Scientist: The target is the hydrogenase expression protein HypA from Bacteroidota, possibly just one domain of it: MDIKQFLFSLPDKVAPEAVEGLSTLFHFDIADAGLFTVKLDNGKFDVSEGLTGEATCKVTSSAEVLEKLLSKELNPMMAMMTGKLKISNVGEMLKYAKMFGLM

The starting design is a 75-residue minibinder: DEDEIELFEEALEEIFEGNYEEAKDIVEKIDEEELVERFKENIKDYPKEEREELIKYFRKVFRQIKEYIEEELAQ

The two are predicted to dock like this:
Amino acid sequence: MDIKQFLFSLPDKVAPEAVEGLSTLFHFDIADAGLFTVKLDNGKFDVSEGLTGEATCKVTSSAEVLEKLLSKELNPMMAMMTGKLKISNVGEMLKYAKMFGLM
Amino acid sequence: DEDEIELFEEALEEIFEGNYEEAKDIVEKIDEEELVERFKENIKDYPKEEREELIKYFRKVFRQIKEYIEEELAQ
């Protein structure tokens, strides 16, 4: 699975009404895949390379770990319990976990 | 019967399903220090400095989860 392709496909997979009124900014620091920013701002859904803006939540993992999480081969709780997945703001992640395909 | 890791996993599953009262009941059974000791066992092969930062991070995660449950119940 290509992590960049997955993240950049998210605006096409999420219904506009599902993100209306939402405001958040996620940084993804994914070893071996790159740095990404996912921004939701009042119905506008942007994904870009690099870490831009001020993140509400930062997600750190390796490409292999994230691929396994997305394919449901790895339990997110176990990834967190073994230090392989770091999430700086779990409450924010829980609000958006289904959208990211992580729960 | 269940260890702290299993309780933690069950609480997260209840949160995912929207069962916030059940998640709260489970989290209240969890002893933070026992949970952290289990986390330390899982990361024992990490370098010492990295382990110290991971432990600080994990305590924050546990506290954030408790805060999230309370926020949902207050709505």
């Amino acid at each position: 699975m290509d992590i960049k392709q997955f993240l950049f496909s998210l605006p096409d997979k999420v219904a506009p009404e599902a993100v209306e009124g939402l405001s958040t900014l996620f940084h993804f620091d994914i070893a071996d895949a790159g740095l990404f920013t996912v921004k939701l701002d009042n119905g506008k859904f942007d994904v870009s390379e690099g870490l831009t803006g001020e993140a509400t939540c930062k997600v750190t993992s390796s490409a292999e770990v994230l691929e396994k999480l997305l394919s449901k081969e790895l339990n997110p709780m176990m990834a967190m319990m073994t230090g392989k997945l770091k999430i700086s703001n779990v409450g924010e992640m829980l609000k958006y976990a289904k959208m990211f395909g992580l729960m | 019967d269940e260890d702290e890791i299993e309780l933690f996993e069950e609480a997260l599953e209840e949160i995912f399903e929207g069962n916030y009262e059940e998640a709260k009941d489970i989290v209240e059974k969890i002893d933070e220090e026992e949970l952290v000791e289990r986390f330390k066992e899982n990361i024992k092969d990490y370098p010492k400095e990295e382990r110290e930062e991971l432990i600080k991070y994990f305590r924050k995660v546990f506290r954030q989860i408790k805060e999230y449950i309370e926020e949902e119940l207050a709505q």

How does it sit?

Colleague: Every structure and outcome here is computed, and none is measured. The binder covers a methionine-rich patch and the loop beside it. Its first helix lies against target M77, M81, L94 and M103, while its third meets target M81 and T82. Its fourth runs along the target from M80 to L94, with binder Y57 and Q64 hydrogen-bonding to exposed backbone.

Scientist: What does the first trial, E13→D + N42→E, do?

Colleague: It is predicted to be very harmful, leaving no reliable binding pose. Binder E13 has no steady target contact, while N42, in helix 3, rests on target T82 and hydrogen-bonds to the M81 backbone. Glutamate cannot donate that bond, though this alone need not explain the loss. The starting design remains the template, the best so far on which each trial builds.

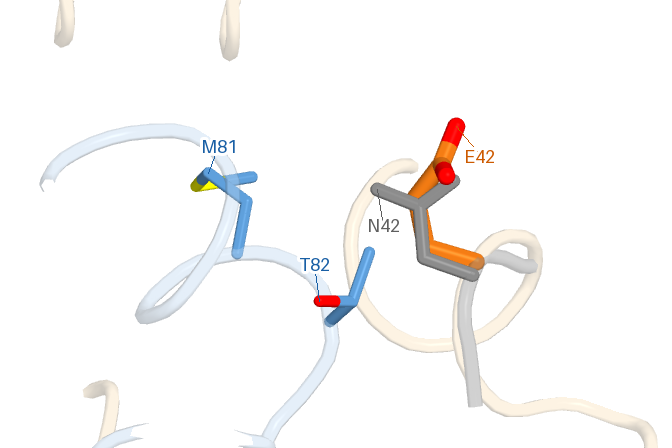
N42→E near target M81 and T82, overlaid on the earlier pose, with the old side chain gray, the new one orange and target residues blue. These views use one predicted model apiece and draw its polar contacts as dashes; only those that persist from model to model count as bonds in the text.

Scientist: How about F16→H + L54→Y + Y57→Q + Y68→N?

Colleague: A large predicted loss, with no dependable pose. In the template, F16 touches target M103, L54 and Y57 lie against K86, Y57 bonds to the I87 backbone, and Y68 covers G91 and L94. Three aromatic rings become more polar groups, plausibly sacrificing nonpolar burial, but no single substitution can be blamed.

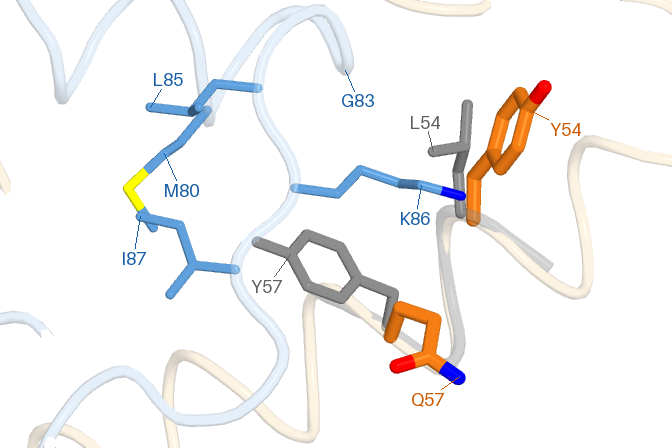
Y57→Q and L54→Y, overlaid on the earlier pose, near target M80, K86 and I87.

Scientist: And I5→V + F16→L, both in helix 1?

Colleague: The pair is predicted to bind better and becomes the template. V5 only grazes target M78 and M81, where isoleucine sat against M81. L16 retains the target M103 contact and adds a backbone hydrogen bond to K98. Smaller side chains may let the helix settle differently, though their contributions cannot be separated.

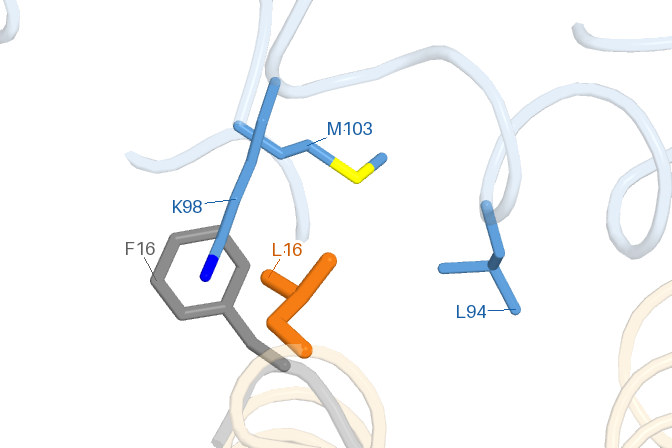
F16→L beside target L94, K98 and M103.

Scientist: What comes of F39→W + I43→L + Y57→W + Q64→G?

Colleague: Predicted affinity decreases sharply, and the pose becomes uncertain. Tryptophans could crowd the places where F39 meets target M81 and Y57 meets K86 and I87. Glycine removes the Q64 side chain, which bonds to the target backbone at S88 and V90, and tends to weaken a helix. I43 has only glancing contacts to lose.

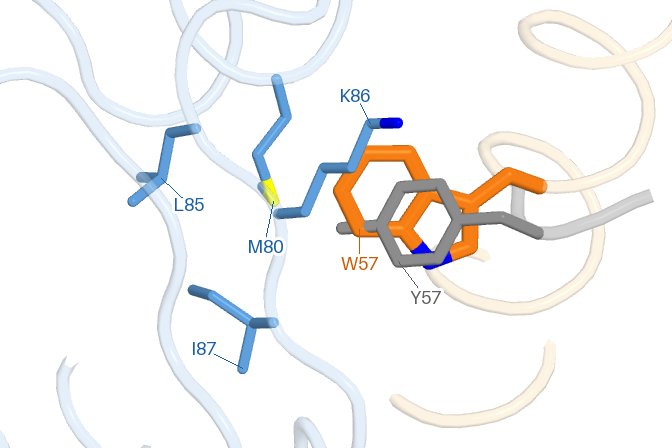
Y57→W beside target M80, L85, K86 and I87.

Scientist: What about E9→S + F39→V?

Colleague: They are predicted to be harmless, without advantage, so the template stays. Position 9 exchanges contact with target M77 for a hydrogen bond to N75, and V39 still reaches M81. Binder N42 loses its bond to the M81 backbone, which suggests that bond is dispensable here.

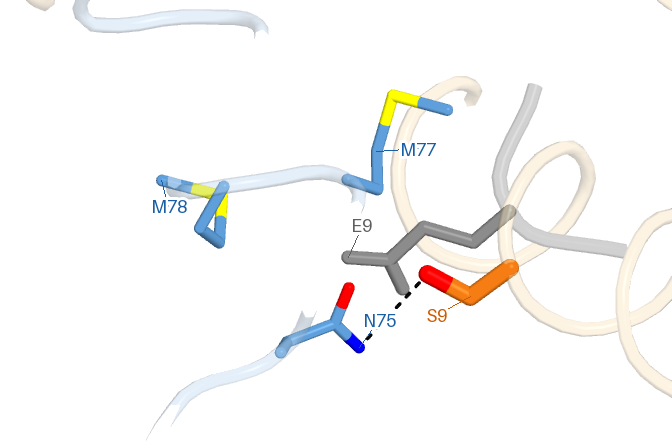
E9→S near target N75, M77 and M78.

Scientist: How does N42→Q + F58→M fare?

Colleague: It is predicted to bind much worse. The longer Q42 loses the backbone bond and merely brushes target M78, M81 and T82. M58 touches M81 as phenylalanine did, and binder L54 leaves target K86. These modest shifts do not readily explain so large a loss.

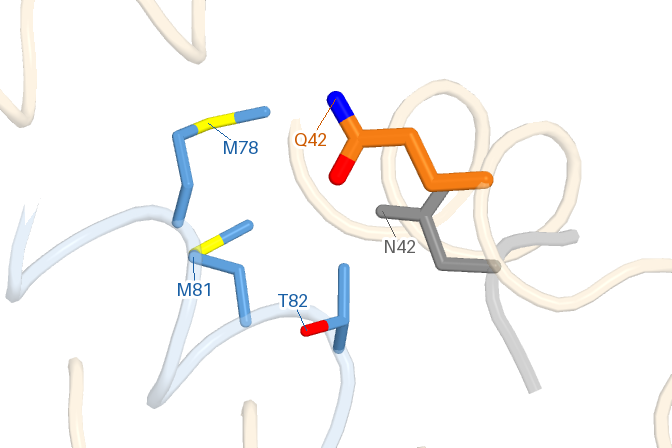
N42→Q near target M78, M81 and T82.

Scientist: And the neighbors R38→T + F39→Y?

Colleague: They are predicted to be tolerated, with little change, and are not carried forward. T38 meets target M81 more fully than arginine did, and Y39 keeps phenylalanine's contact there. With valine also accepted, position 39 seems to allow some range in size.

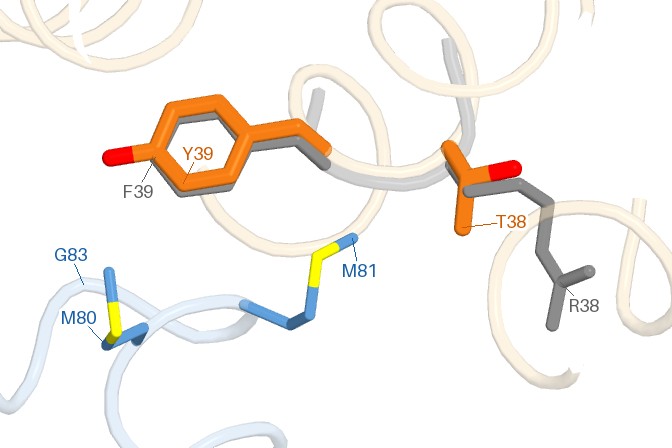
F39→Y and R38→T beside target M80, M81 and G83.

Scientist: What happens with D1→G + Y68→F?

Colleague: This is a predicted gain, and the template takes both. Position 1 has no steady target contact either way. F68, in helix 4, covers the same target G91, L94 and K95 as tyrosine. Dropping the hydroxyl may suit that largely nonpolar surface, but the unchanged contacts leave the cause open.

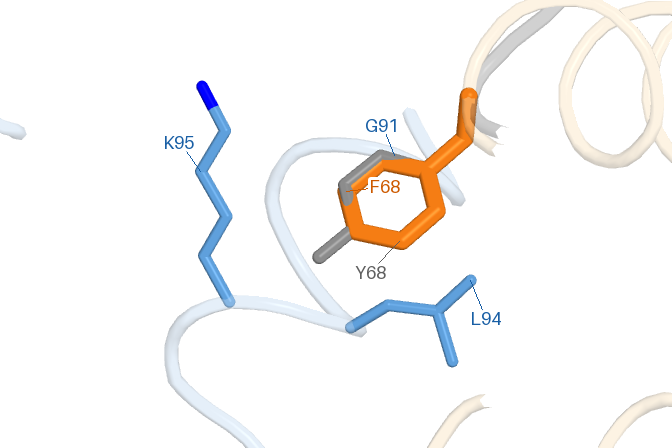
Y68→F against target G91, L94 and K95.

Scientist: What about F8→L + E9→S + E13→D + N42→E?

Colleague: The set is predicted to be advantageous, and all four enter the template. L8 keeps target M77 but leaves M81, while S9 keeps a hydrogen bond to N75 and leaves M77. D13 makes no steady contact. E42 gives up the M81 backbone bond and lies against M78, presumably through its methylene groups. Binder Y57 and I65 also gain contact with target M80 and M77, respectively. The pair that fares so poorly in the first trial is included here, so its effect apparently depends on the surrounding sequence.

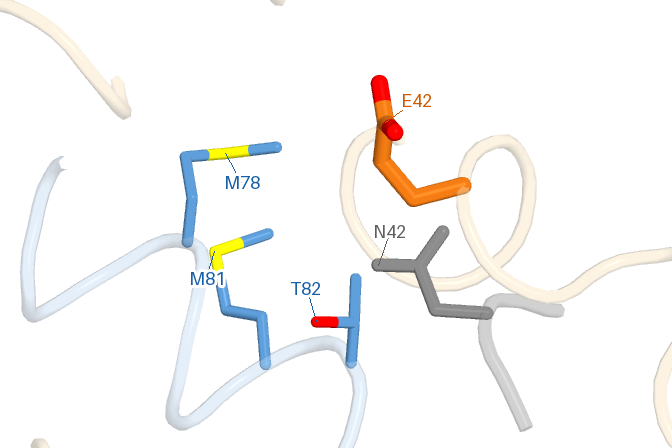
N42→E beside target M78, M81 and T82.

Scientist: And E50→R + F58→I, in helix 4?

Colleague: Predicted affinity increases, making this the template. R50 lightly touches target T82 and G83, and I58 retains M81. Elsewhere, binder F39 reaches target M78, L54 reaches M81, and K60 bonds to the S88 backbone. Replacing the ring with compact isoleucine may allow closer seating, although arginine could contribute too.

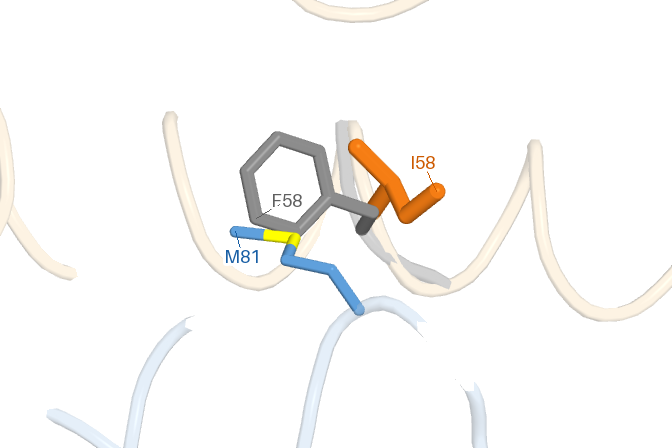
F58→I against target M81.

Scientist: What does V61→D + F68→W do?

Colleague: It is predicted to be severely damaging, with no convincing pose. V61 nestles among target M80, M81 and V90, where burying a charged aspartate would probably be costly. Tryptophan may also be too bulky over target G91 and L94.

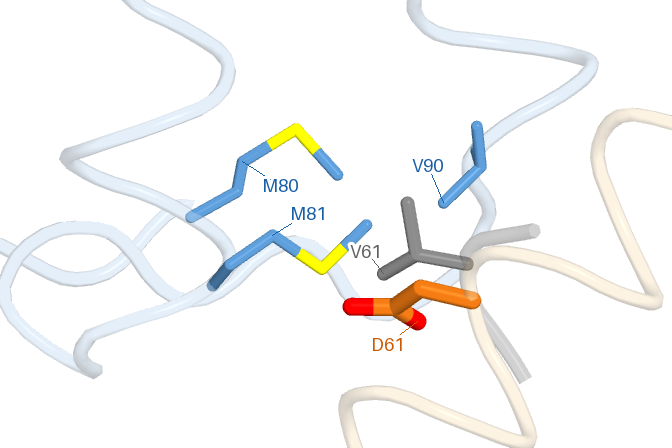
V61→D among target M80, M81 and V90.

Scientist: How about V5→I + L8→P + L12→P + F39→L?

Colleague: They are predicted to be very harmful, and no clear pose emerges. V5 and F39 contact target M78, while L8 and L12 both contact M77 from helix 1. Proline lacks the backbone hydrogen that helices rely on, so two of them probably disrupt that face, obscuring the milder substitutions.

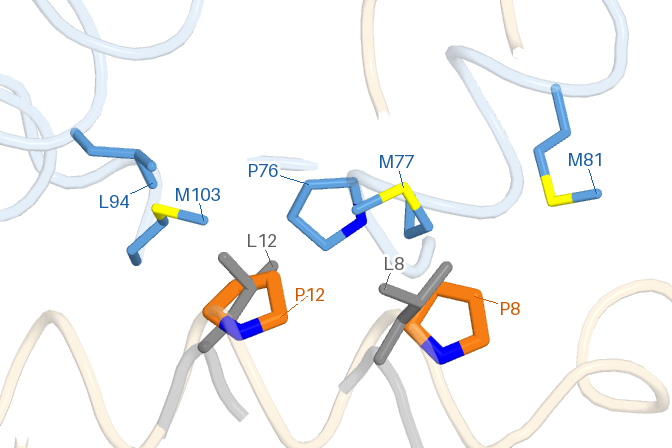
L12→P and L8→P near target P76, M77 and M81.

Scientist: And I15→V + E49→K?

Colleague: Predicted affinity is about the same, so neither is kept. The shorter V15 hardly reaches target L94, but binder L12 picks up that contact, perhaps compensating. Position 49 has no steady target contact with either charge.

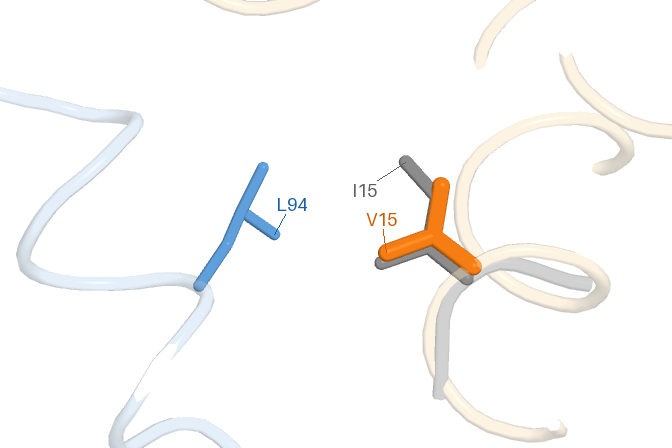
I15→V beside target L94.

Scientist: What follows from S9→E + Y46→F?

Colleague: The pair is predicted to bind worse. E9 still bonds to target N75 and regains M77. F46, in a binder loop, lacks the hydroxyl that bonds to the target T82 backbone and now only skims that residue. Binder L54 and V61 also lose target M81. Since position 9 gives up no contact, the missing hydroxyl is the likelier cause, though it is not tested alone.

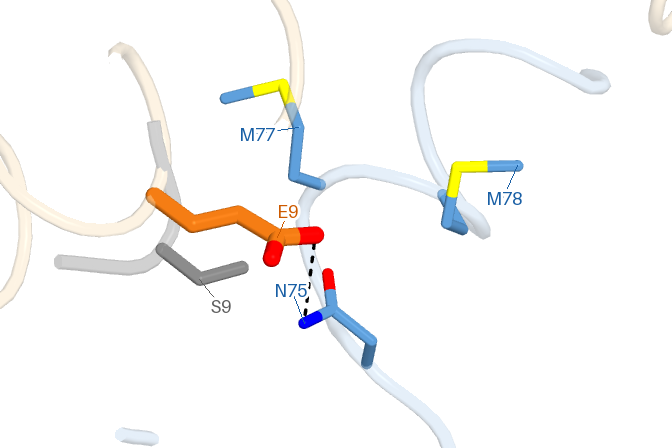
S9→E near target N75, M77 and M78.

Scientist: What about V61→L + Q64→V?

Colleague: That is a large predicted loss. L61 keeps target M80 and V90 but loses M81. V64 touches V90, yet loses N89 and cannot make glutamine's hydrogen bond to the V90 backbone. Helix 1 contacts shift as well, including loss of the bond from L16 to target K98. Extra hydrophobicity seems a poor replacement for fit and a polar partner.

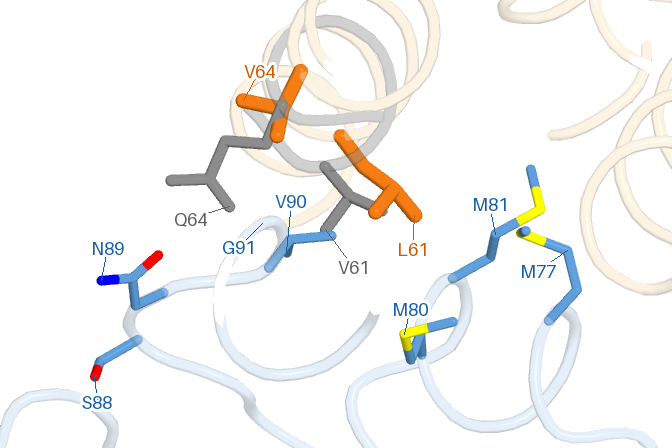
V61→L and Q64→V near target M80, M81, N89 and V90.

Scientist: And L12→Q + E42→A + Y57→D + F68→L?

Colleague: Predicted affinity decreases greatly, with no trustworthy pose. Glutamine brings polarity to the contact with target M77, and alanine shortens the reach toward M78. Aspartate removes the tyrosine that spans target M80 and K86 and bonds to I87, while leucine replaces the ring over G91 and L94. Any of these could contribute.

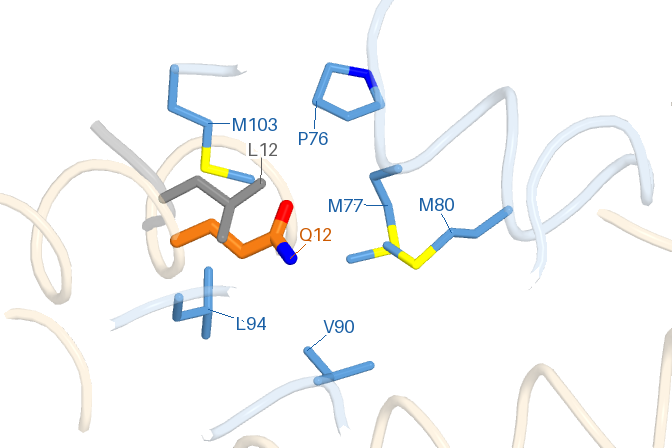
L12→Q near target P76, M77 and L94.

Scientist: How does I15→L + L16→F + Y57→F + Q64→L fare?

Colleague: It is predicted to be highly damaging, and the pose is unresolved. The first two reshape helix 1 beside target L94 and K98. The others remove the polar groups that bond to the target backbone at I87 and V90. Leaving that backbone without partners is a plausible cost, even though the substitutions roughly preserve size.

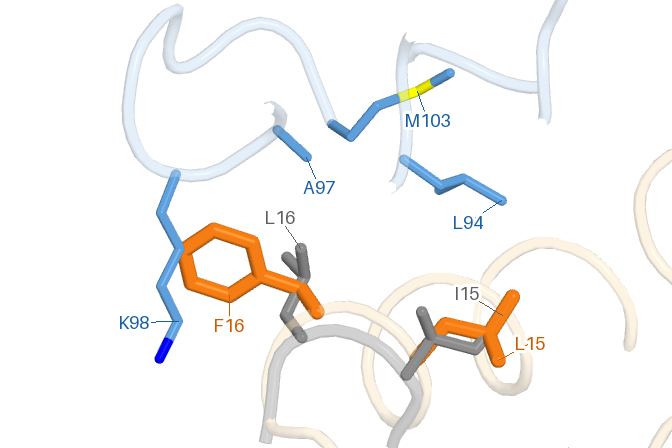
L16→F and I15→L, overlaid on the earlier pose, near target L94, A97, K98 and M103.

Scientist: What about L16→F + E42→V + I58→V + F68→N?

Colleague: It is predicted to bind far worse. F16 contacts target L94, A97 and M103, but the backbone bond to K98 disappears. V42 scarcely meets M78, V58 keeps M81, and N68 touches L94 without covering G91. Binder F39 and L54 also lose target M78 and M81, respectively. The added contacts at 16 apparently cannot offset thinner packing elsewhere.

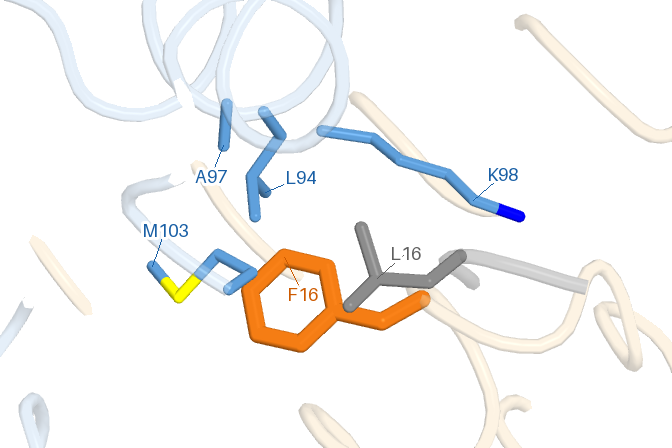
L16→F against target L94, A97, K98 and M103.

Scientist: Which design is best overall?

Colleague: The template from the tenth trial, carrying D1→G + I5→V + F8→L + E9→S + E13→D + F16→L + N42→E + E50→R + F58→I + Y68→F. It is predicted to bind far better than the start, with a confidently modelled interface.

Its sequence is: GEDEVELLSEALDEILEGNYEEAKDIVEKIDEEELVERFKEEIKDYPKERREELIKYIRKVFRQIKEFIEEELAQ

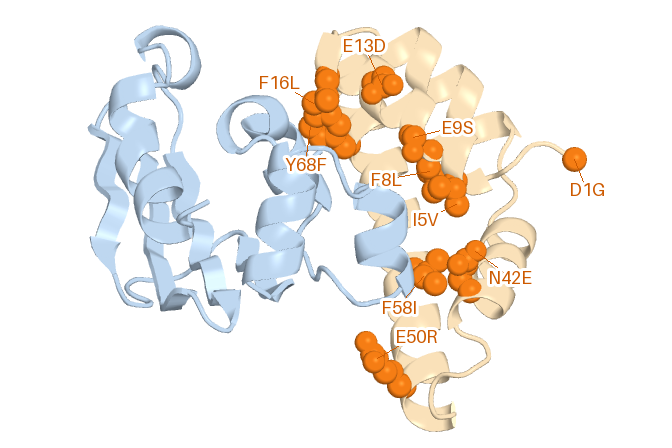
The whole final complex, with the target pale blue, the binder pale orange and side chains that differ from the start as orange spheres.

Scientist: So what does this target want from a binder?

Colleague: The predictions favor well-fitted nonpolar side chains around the target's methionines: binder V5 at M78, L8 and L12 at M77, and F39, L54, I58 and V61 around M81. Binder I15 and a phenylalanine at 68 cover target L94, with leucine at 16 alongside. Positions 15 and 39 allow some variation, and glutamate at 42 suits target M78 in the final setting.

They also favor hydrogen-bond donors facing exposed target backbone: binder Y46 to T82, Y57 to I87, K60 to S88 and Q64 to V90. Binder S9 adds a bond to target N75.

They disfavor prolines in helix 1, charge or extra bulk at 61, polar replacements at 12 and 68, and removing the donors at 46, 57 and 64. Because every trial combines substitutions, these preferences for individual positions remain inferences.